Side-chain replacements in a minibinder against an Aha1-like domain

A tryptophan on one of the target's helices stands out at the binding site, with acidic residues nearby and loops bearing phenylalanine and proline alongside. The target is an Activator of Hsp90 ATPase homologue 1/2-like C-terminal domain-containing protein from Bacilli, and the binder is a helical protein of 79 residues. All structures and binding outcomes described here are predicted, and none is measured.

Target sequence: METAADQKVIRKEVVVNAPLDFAWFAWTLGERVAIWFAPETVIDPKVGGAYELYFIPGNKNGMNTSGCKITKLEEKKELYFTWKGPDPFADVMNQENNLTEVRVHFEELGPEQTKVIVNHIGFQEDEAWAEAFEWHTNAWADVLGSLKTALETGKGDLCCQPD

Starting binder sequence: RLATDEELDEGRRLLRRIKRIADEEGDDIARSYYRDLRRALDDVLAAPPADRRRLSKIFLVFLSFVRSFIEGHDEAAAQ

Predicted structure:
Amino acid sequence: METAADQKVIRKEVVVNAPLDFAWFAWTLGERVAIWFAPETVIDPKVGGAYELYFIPGNKNGMNTSGCKITKLEEKKELYFTWKGPDPFADVMNQENNLTEVRVHFEELGPEQTKVIVNHIGFQEDEAWAEAFEWHTNAWADVLGSLKTALETGKGDLCCQPD
Amino acid sequence: RLATDEELDEGRRLLRRIKRIADEEGDDIARSYYRDLRRALDDVLAAPPADRRRLSKIFLVFLSFVRSFIEGHDEAAAQ
């Protein structure tokens, strides 16, 4: 029987040349998340609120995190939400009692510089979970690169205070 | 596991379909998925033996994304 100490954690970080507030809004306002992460979102930024990402516009049948929720929210410091994997990993990742969790931490390095740290936890030790872990490890590198580019170029509303 | 010949053939077929959607409808999301699946297919076909399992997994995930995209597109057209 594997213990919790044997679970793998994906840890990725990026330093973005943007203020803490804009990095925070990029993760918590659905219209802003849609600029860099997934083209359609349902996000209610409160504990128990939705954190749903729809990677295929117009198709809710799969490849999305429908039903995922925010489990912790400390303004401009921490955002935790549950996760579902792409359909090839759904058998292991998308069981409602066994979802992985994404934990985002924000560290202000200066008025125009923020560190964003992602810890994705809950991957189990068998081969199917190892494949999901490897895929998500590479995917997070690409996702954080997209975030950095979008924030630093001011894509869409990312340059600006929300209304 | 390795992508089967049937899955590789599906990839070729779905690439033609999603390219047509991207071109005819000007759909930038379809274009992006076309590029991802095209690259993943080319990579697995060119792979040395040591890389085939890893590249097959990447291909199969992008195949699933494109399949889902086309499914949603076809359902919308049917309504």

The binder initially meets the target through Ile29 and Tyr33 on its second helix and a stretch of its third, where Val61 and Phe65 lie against the target's Trp135. Each variant is made from, and compared with, the template, meaning the best design up to that point. Replacements are always in the binder.

1. With isoleucine in place of Arg54, glycine in place of Leu60 and arginine in place of Gly72, computed binding goes down sharply. All three third-helix positions only graze the target in the template, yet the variant has no reliable bound pose. Glycine may weaken the helix, and arginine may crowd the target's Gly58 and Asn59, but the effects cannot be separated.

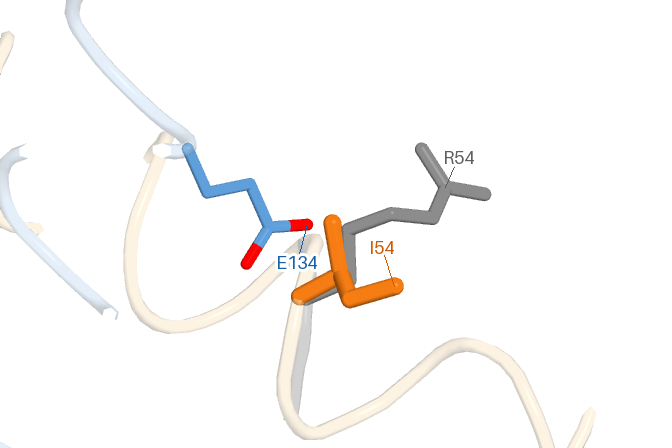
Isoleucine in place of Arg54 near the target's Glu134, laid onto the earlier pose, with the old side chain gray, the new one orange and the target's residues blue. Throughout, dashed lines are the polar contacts of just the one model drawn; the text counts only contacts that most of the models share.

2. Alanine in place of Arg54, on its own, scores below the template. The arginine makes only marginal contact with the target's Glu134, but without it the binder cannot be placed with confidence. Its positive charge may matter beside this acidic helix, even without a steady salt bridge.

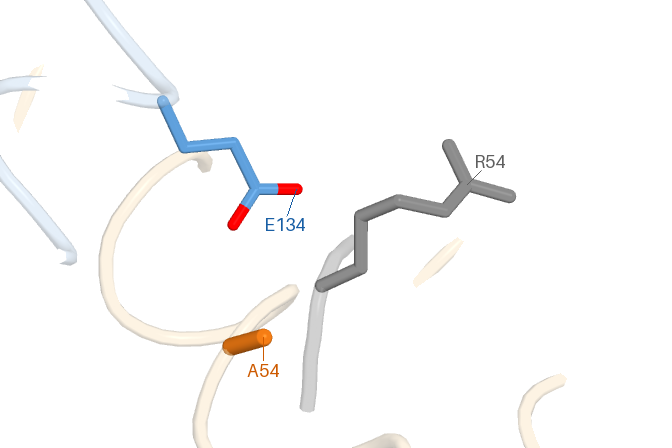
Alanine in place of Arg54, with the target's Glu134.

3. Histidine in place of Leu60, asparagine in place of Phe65 and tryptophan in place of Phe69 are together computed to be strongly unfavorable. No dependable pose emerges. The binder's Leu60 and Phe69 are peripheral, whereas Phe65 rests among the target's Phe55, Ile56, Met63, Pro86 and Trp135. A small polar amide in that nonpolar pocket is the likeliest cause, though it is not tested alone.

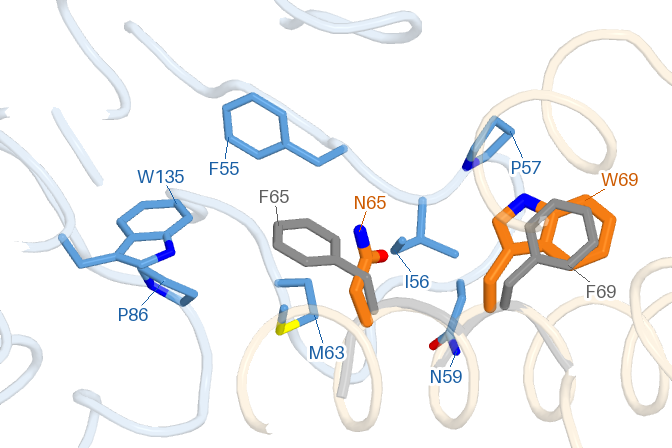
Asparagine in place of Phe65 and tryptophan in place of Phe69, laid onto the earlier pose, with target residues including Phe55, Ile56 and Trp135.

4. With glutamine in place of Arg1, computed binding goes up, and this variant becomes the template. Neither residue holds a steady contact from the binder's N-terminus. Elsewhere, the binder's Phe69 settles against the target's Pro57, while its Ser64 and Glu71 lose contact with the target's Met63 and Asn61, respectively. These shifts do not readily explain the gain.

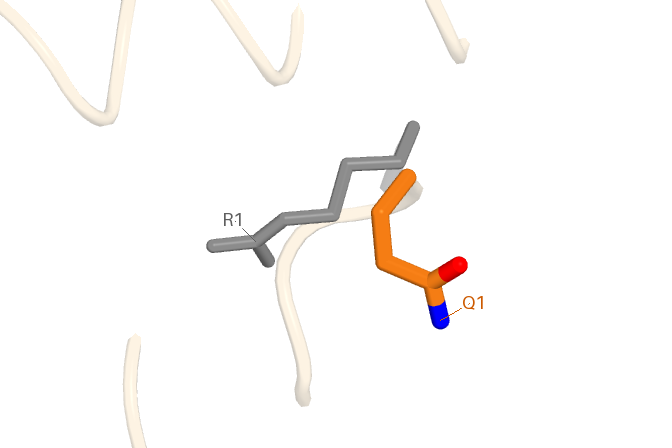
Glutamine in place of Arg1, with no target residue near enough to be drawn.

5. A variant with glycine in place of Tyr33, serine in place of Phe62 and proline in place of Phe65 scores far below the template. It yields no trustworthy pose. It removes aromatic rings that touch the target's Phe55, Ile56 and Trp135, and it puts glycine and proline into helices, so lost packing and a disturbed fold are both plausible causes.

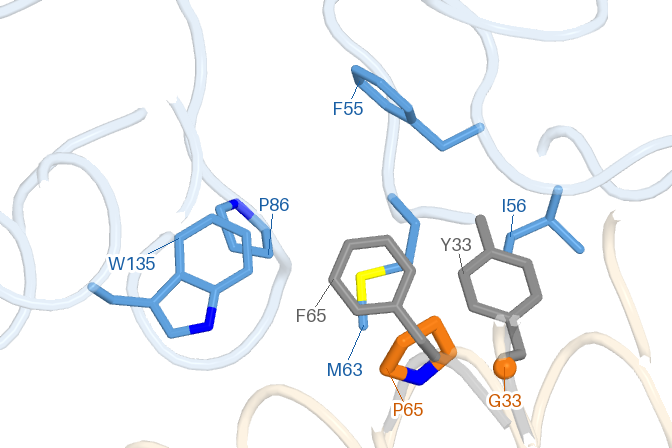
Proline in place of Phe65 and glycine in place of Tyr33, laid onto the earlier pose, with the target's Phe55, Ile56, Met63, Pro86 and Trp135.

6. Arginine in place of Asp36, tyrosine in place of Phe69 and threonine in place of Gly72 are jointly computed to be favorable, and all three are carried forward. The tyrosine keeps its predecessor's contact with the target's Pro57 and adds Ile56. Where glycine only brushed the target's Asn59, threonine hydrogen-bonds to it and lies against Ile56 and Gly58, although the binder's Ser68 gives up its own backbone hydrogen bond to that asparagine. Position 36 has no steady contact before or after. Fuller coverage of the loop may explain the gain, but no single replacement can be credited.

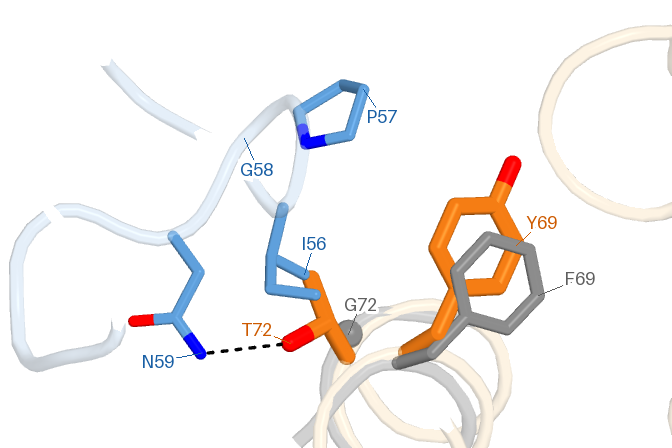
Threonine in place of Gly72 and tyrosine in place of Phe69, with the target's Ile56, Pro57, Gly58 and Asn59.

7. Leucine in place of Lys57 scores above the template and is kept. The lysine, on the third helix, touches the target's Phe89 and forms a salt bridge with Glu131. Leucine gives up the charge pair but nestles against the target's Phe89, Glu131, Glu134 and Trp135. Covering the aromatic rings and the glutamates' carbon stems appears to be worth more than a salt bridge that competes with water. In this new template, the binder's Arg36 also lies along the target's Cys159 and Cys160, hydrogen-bonding to the backbone of the former.

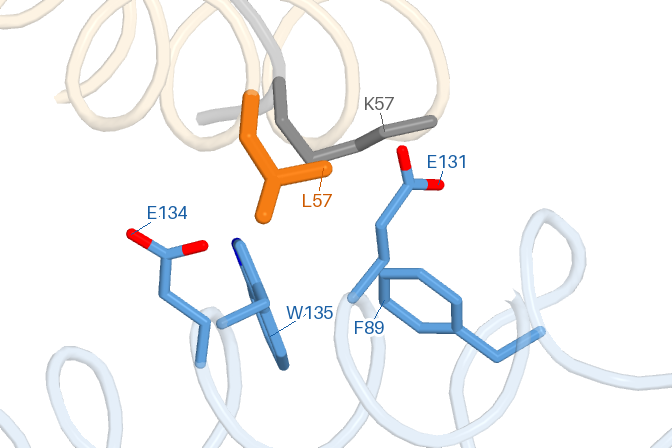
Leucine in place of Lys57, with the target's Phe89, Glu131, Glu134 and Trp135.

8. Lysine in place of Arg39 is computed to be unfavorable. The charge is preserved, and only a faint contact with the target's Gln161 disappears locally. Further along the second helix, however, Ile29 leaves the target's Pro39 and Pro57, and Tyr33 loses its hydrogen bond to the target's Phe55 backbone. New contacts by the binder's Gln1, Leu60 and Ser64 apparently do not compensate. Why so mild a change has this reach is unclear.

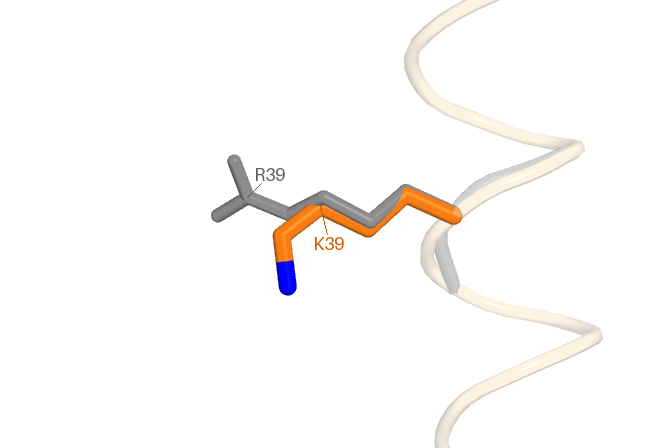
Lysine in place of Arg39, with the old binder laid onto the new pose and no target residue within drawing range.

9. With methionine in place of Phe65, computed binding goes down. The flexible chain keeps the target's Met63 and finds Ile56 and Gln161, but loses Phe55, Pro86 and Trp135. The binder's Ile29 contacts and Tyr33 hydrogen bond also vanish, while its Arg36 forms a salt bridge with the target's Asp163. Hydrophobicity alone seems insufficient in a pocket that a flat, rigid ring can span.

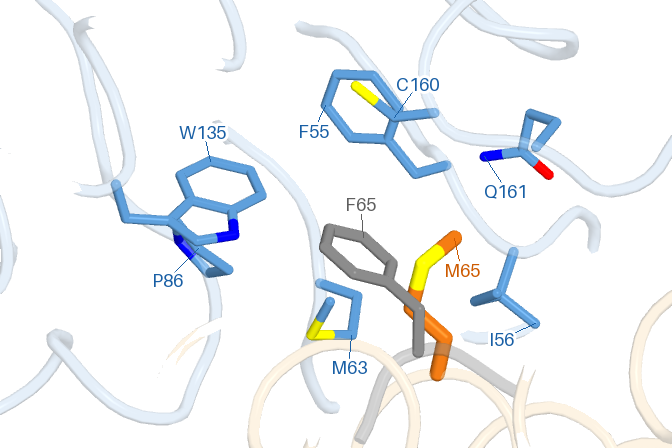
Methionine in place of Phe65, with target residues including Phe55, Met63, Pro86, Trp135 and Gln161.

10. Arginine in place of Gln1, glutamate in place of Asp28 and phenylalanine in place of Tyr33 give a variant that scores below the template. Arg1 makes a backbone hydrogen bond with the target's Glu131, and position 28 remains without a steady partner. Phenylalanine still touches the target's Ile56 but has no hydroxyl to offer the Phe55 backbone, and the binder's Arg36 loses its hydrogen bond too. The missing hydroxyl may contribute, but so may the return of Arg1, which fared worse than glutamine earlier.

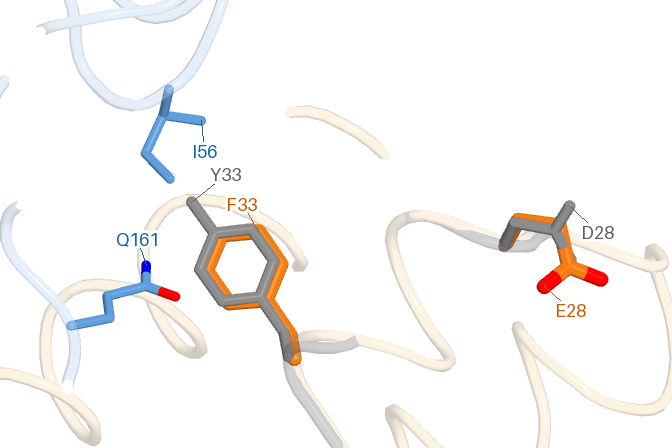
Phenylalanine in place of Tyr33 and glutamate in place of Asp28, with the old binder laid onto the new pose and the target's Ile56 and Gln161.

11. Valine in place of Phe65 is computed to be unfavorable. The short, branched side chain reaches only the target's Met63, leaving Phe55, Pro86 and Trp135 behind. The binder's Ile29, Tyr33 and Arg36 each lose an interaction as well. Taken with methionine, this suggests that the ring both fills the pocket and helps keep the second helix seated.

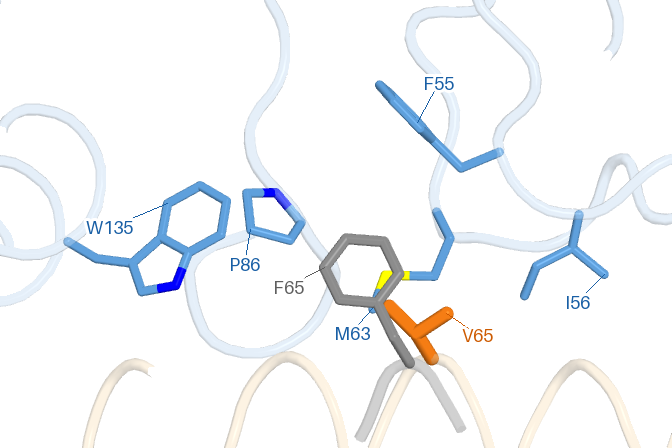
Valine in place of Phe65, with the target's Phe55, Ile56, Met63, Pro86 and Trp135.

12. With leucine in place of Arg36, histidine in place of Leu57 and tyrosine in place of Ile58, computed binding goes down. Leu36 stays against the target's Cys159 and Cys160 but cannot make the hydrogen bond, and His57 retains only the target's Glu131. Tyr58 extends isoleucine's contact with the target's Asn138 to Trp135 and Ala139, and hydrogen-bonds to Asp142. The losses presumably outweigh these additions, leaving the value of the tyrosine alone unknown.

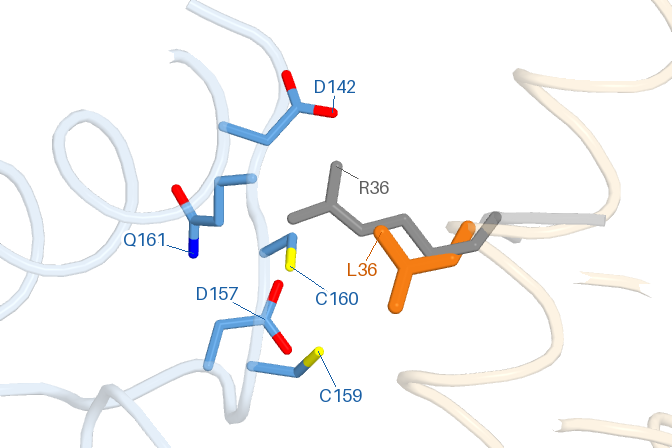
Leucine in place of Arg36, with target residues including Asp157, Cys159 and Cys160.

13. Tyrosine in place of Ser32, histidine in place of Arg36 and tryptophan in place of Val61 are together computed to be highly unfavorable. The pose becomes uncertain. Valine fits against the target's Pro86, Phe89 and Trp135, where an indole may be too large, and tyrosine could crowd the target's Leu158 and Cys160, which serine only skims. The loss of the arginine may also contribute.

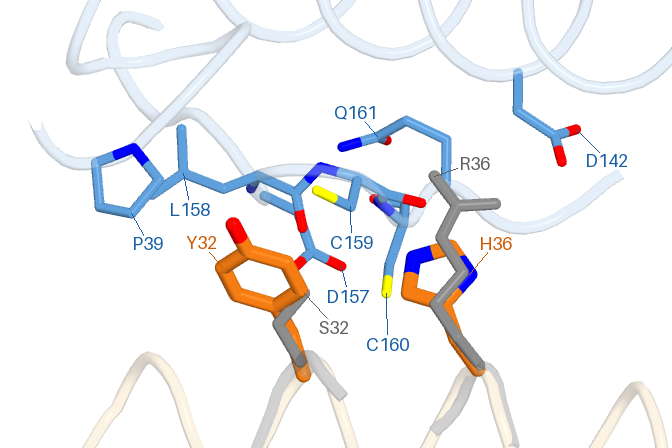
Histidine in place of Arg36 and tyrosine in place of Ser32, laid onto the earlier pose, with target residues including Leu158, Cys159 and Cys160.

14. Lysine in place of Arg35 scores about level with the template, which is retained. Neither side chain engages the target steadily from this second-helix position, and the charge is unchanged, which fits the neutral result.

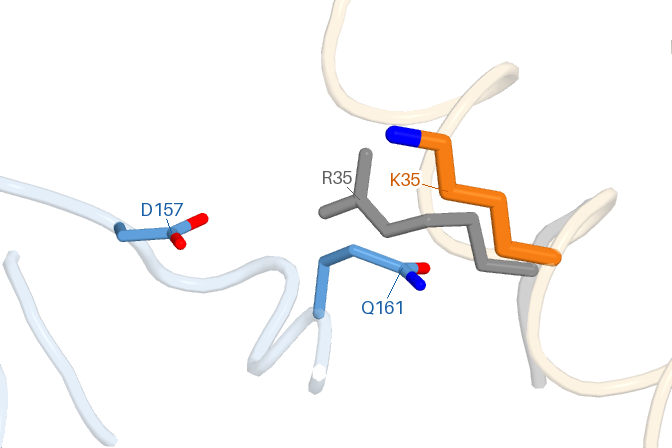
Lysine in place of Arg35, with the target's Asp157 and Gln161.

15. With histidine in place of Arg36 as the sole replacement, computed binding goes down steeply. The hydrogen bond and packing at the target's Cys159 and Cys160 give way to glancing contacts with Pro162 and Asp163. Shorter and mostly uncharged, histidine probably cannot match arginine's hold on this acidic C-terminal stretch. This replacement could by itself account for much of the drop in variant 13.

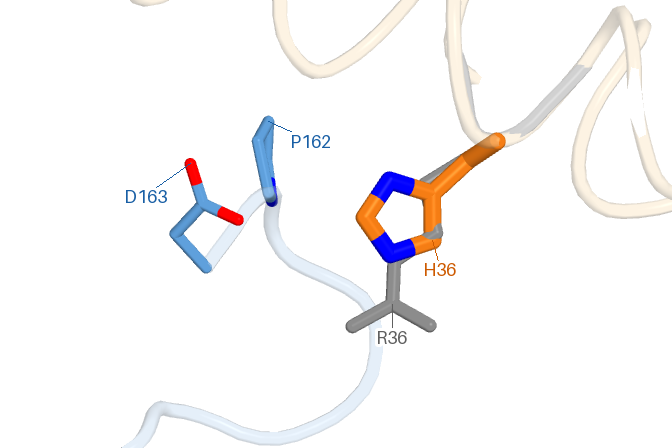
Histidine in place of Arg36, with the old binder laid onto the new pose and the target's Pro162 and Asp163.

16. Glutamate in place of Tyr33 scores far below the template. Both the hydrogen bond to the target's Phe55 backbone and the contact with Ile56 disappear. The binder's Ser68 and Tyr69 also leave that isoleucine, although Phe65 picks it up, and Arg36 loses its hydrogen bond. A carboxylate seems poorly suited to a spot where tyrosine offers both a nonpolar ring and a hydrogen-bond donor.

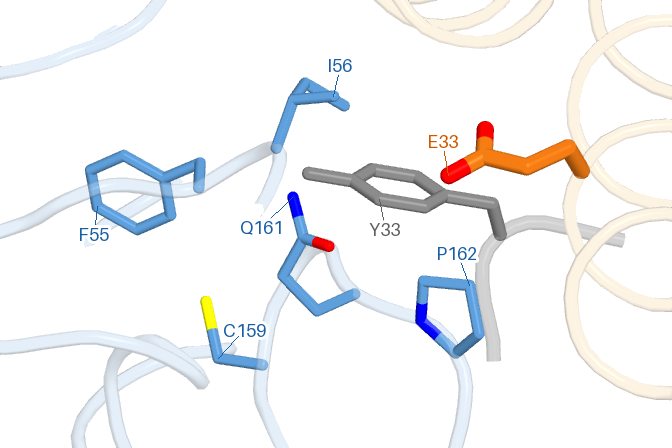
Glutamate in place of Tyr33, with target residues including Phe55, Ile56 and Cys159.

The best design overall is variant 7, which carries Gln1, Arg36, Leu57, Tyr69 and Thr72. Its computed binding is far above that of the starting binder, and its interface is predicted with confidence.

Final binder sequence: QLATDEELDEGRRLLRRIKRIADEEGDDIARSYYRRLRRALDDVLAAPPADRRRLSLIFLVFLSFVRSYIETHDEAAAQ

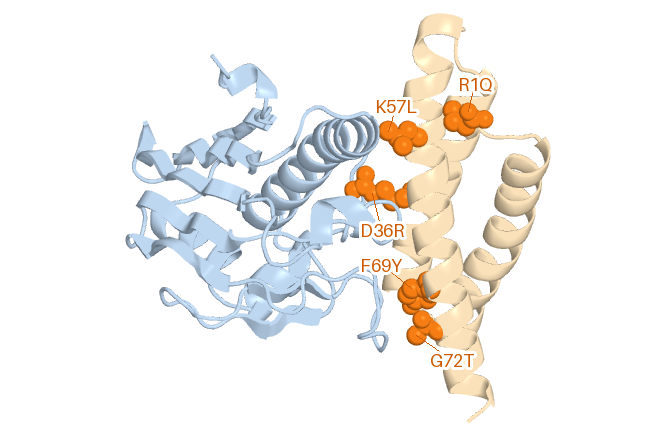
The whole final complex, with the target pale blue, the binder pale orange and the side chains that differ from the start as orange spheres.

The predictions favor a nonpolar core on the binder's third helix: phenylalanine at 65 for the pocket of the target's Phe55, Met63, Pro86 and Trp135, with leucine at 57 and a compact valine at 61 against the target's Phe89 and Trp135. Around this core they favor side chains that both pack and hydrogen-bond, namely tyrosine at 33 for the target's Phe55 and Ile56, and arginine at 36 for its Cys159 and Cys160. Tyrosine at 69 and threonine at 72 cover the target's loop from Ile56 to Asn59, though they were introduced only as part of a group, and the binder's Ile29 rests on the target's Pro39 and Pro57. Arginine is preferred at binder positions 39 and 54, and glutamine at 1, despite little direct contact. The predictions argue against smaller or more flexible side chains at 65, an acid at 33 and histidine at 36 and, on evidence from combined replacements only, against great bulk at 61 or glycine and proline in place of the larger helical residues at the interface.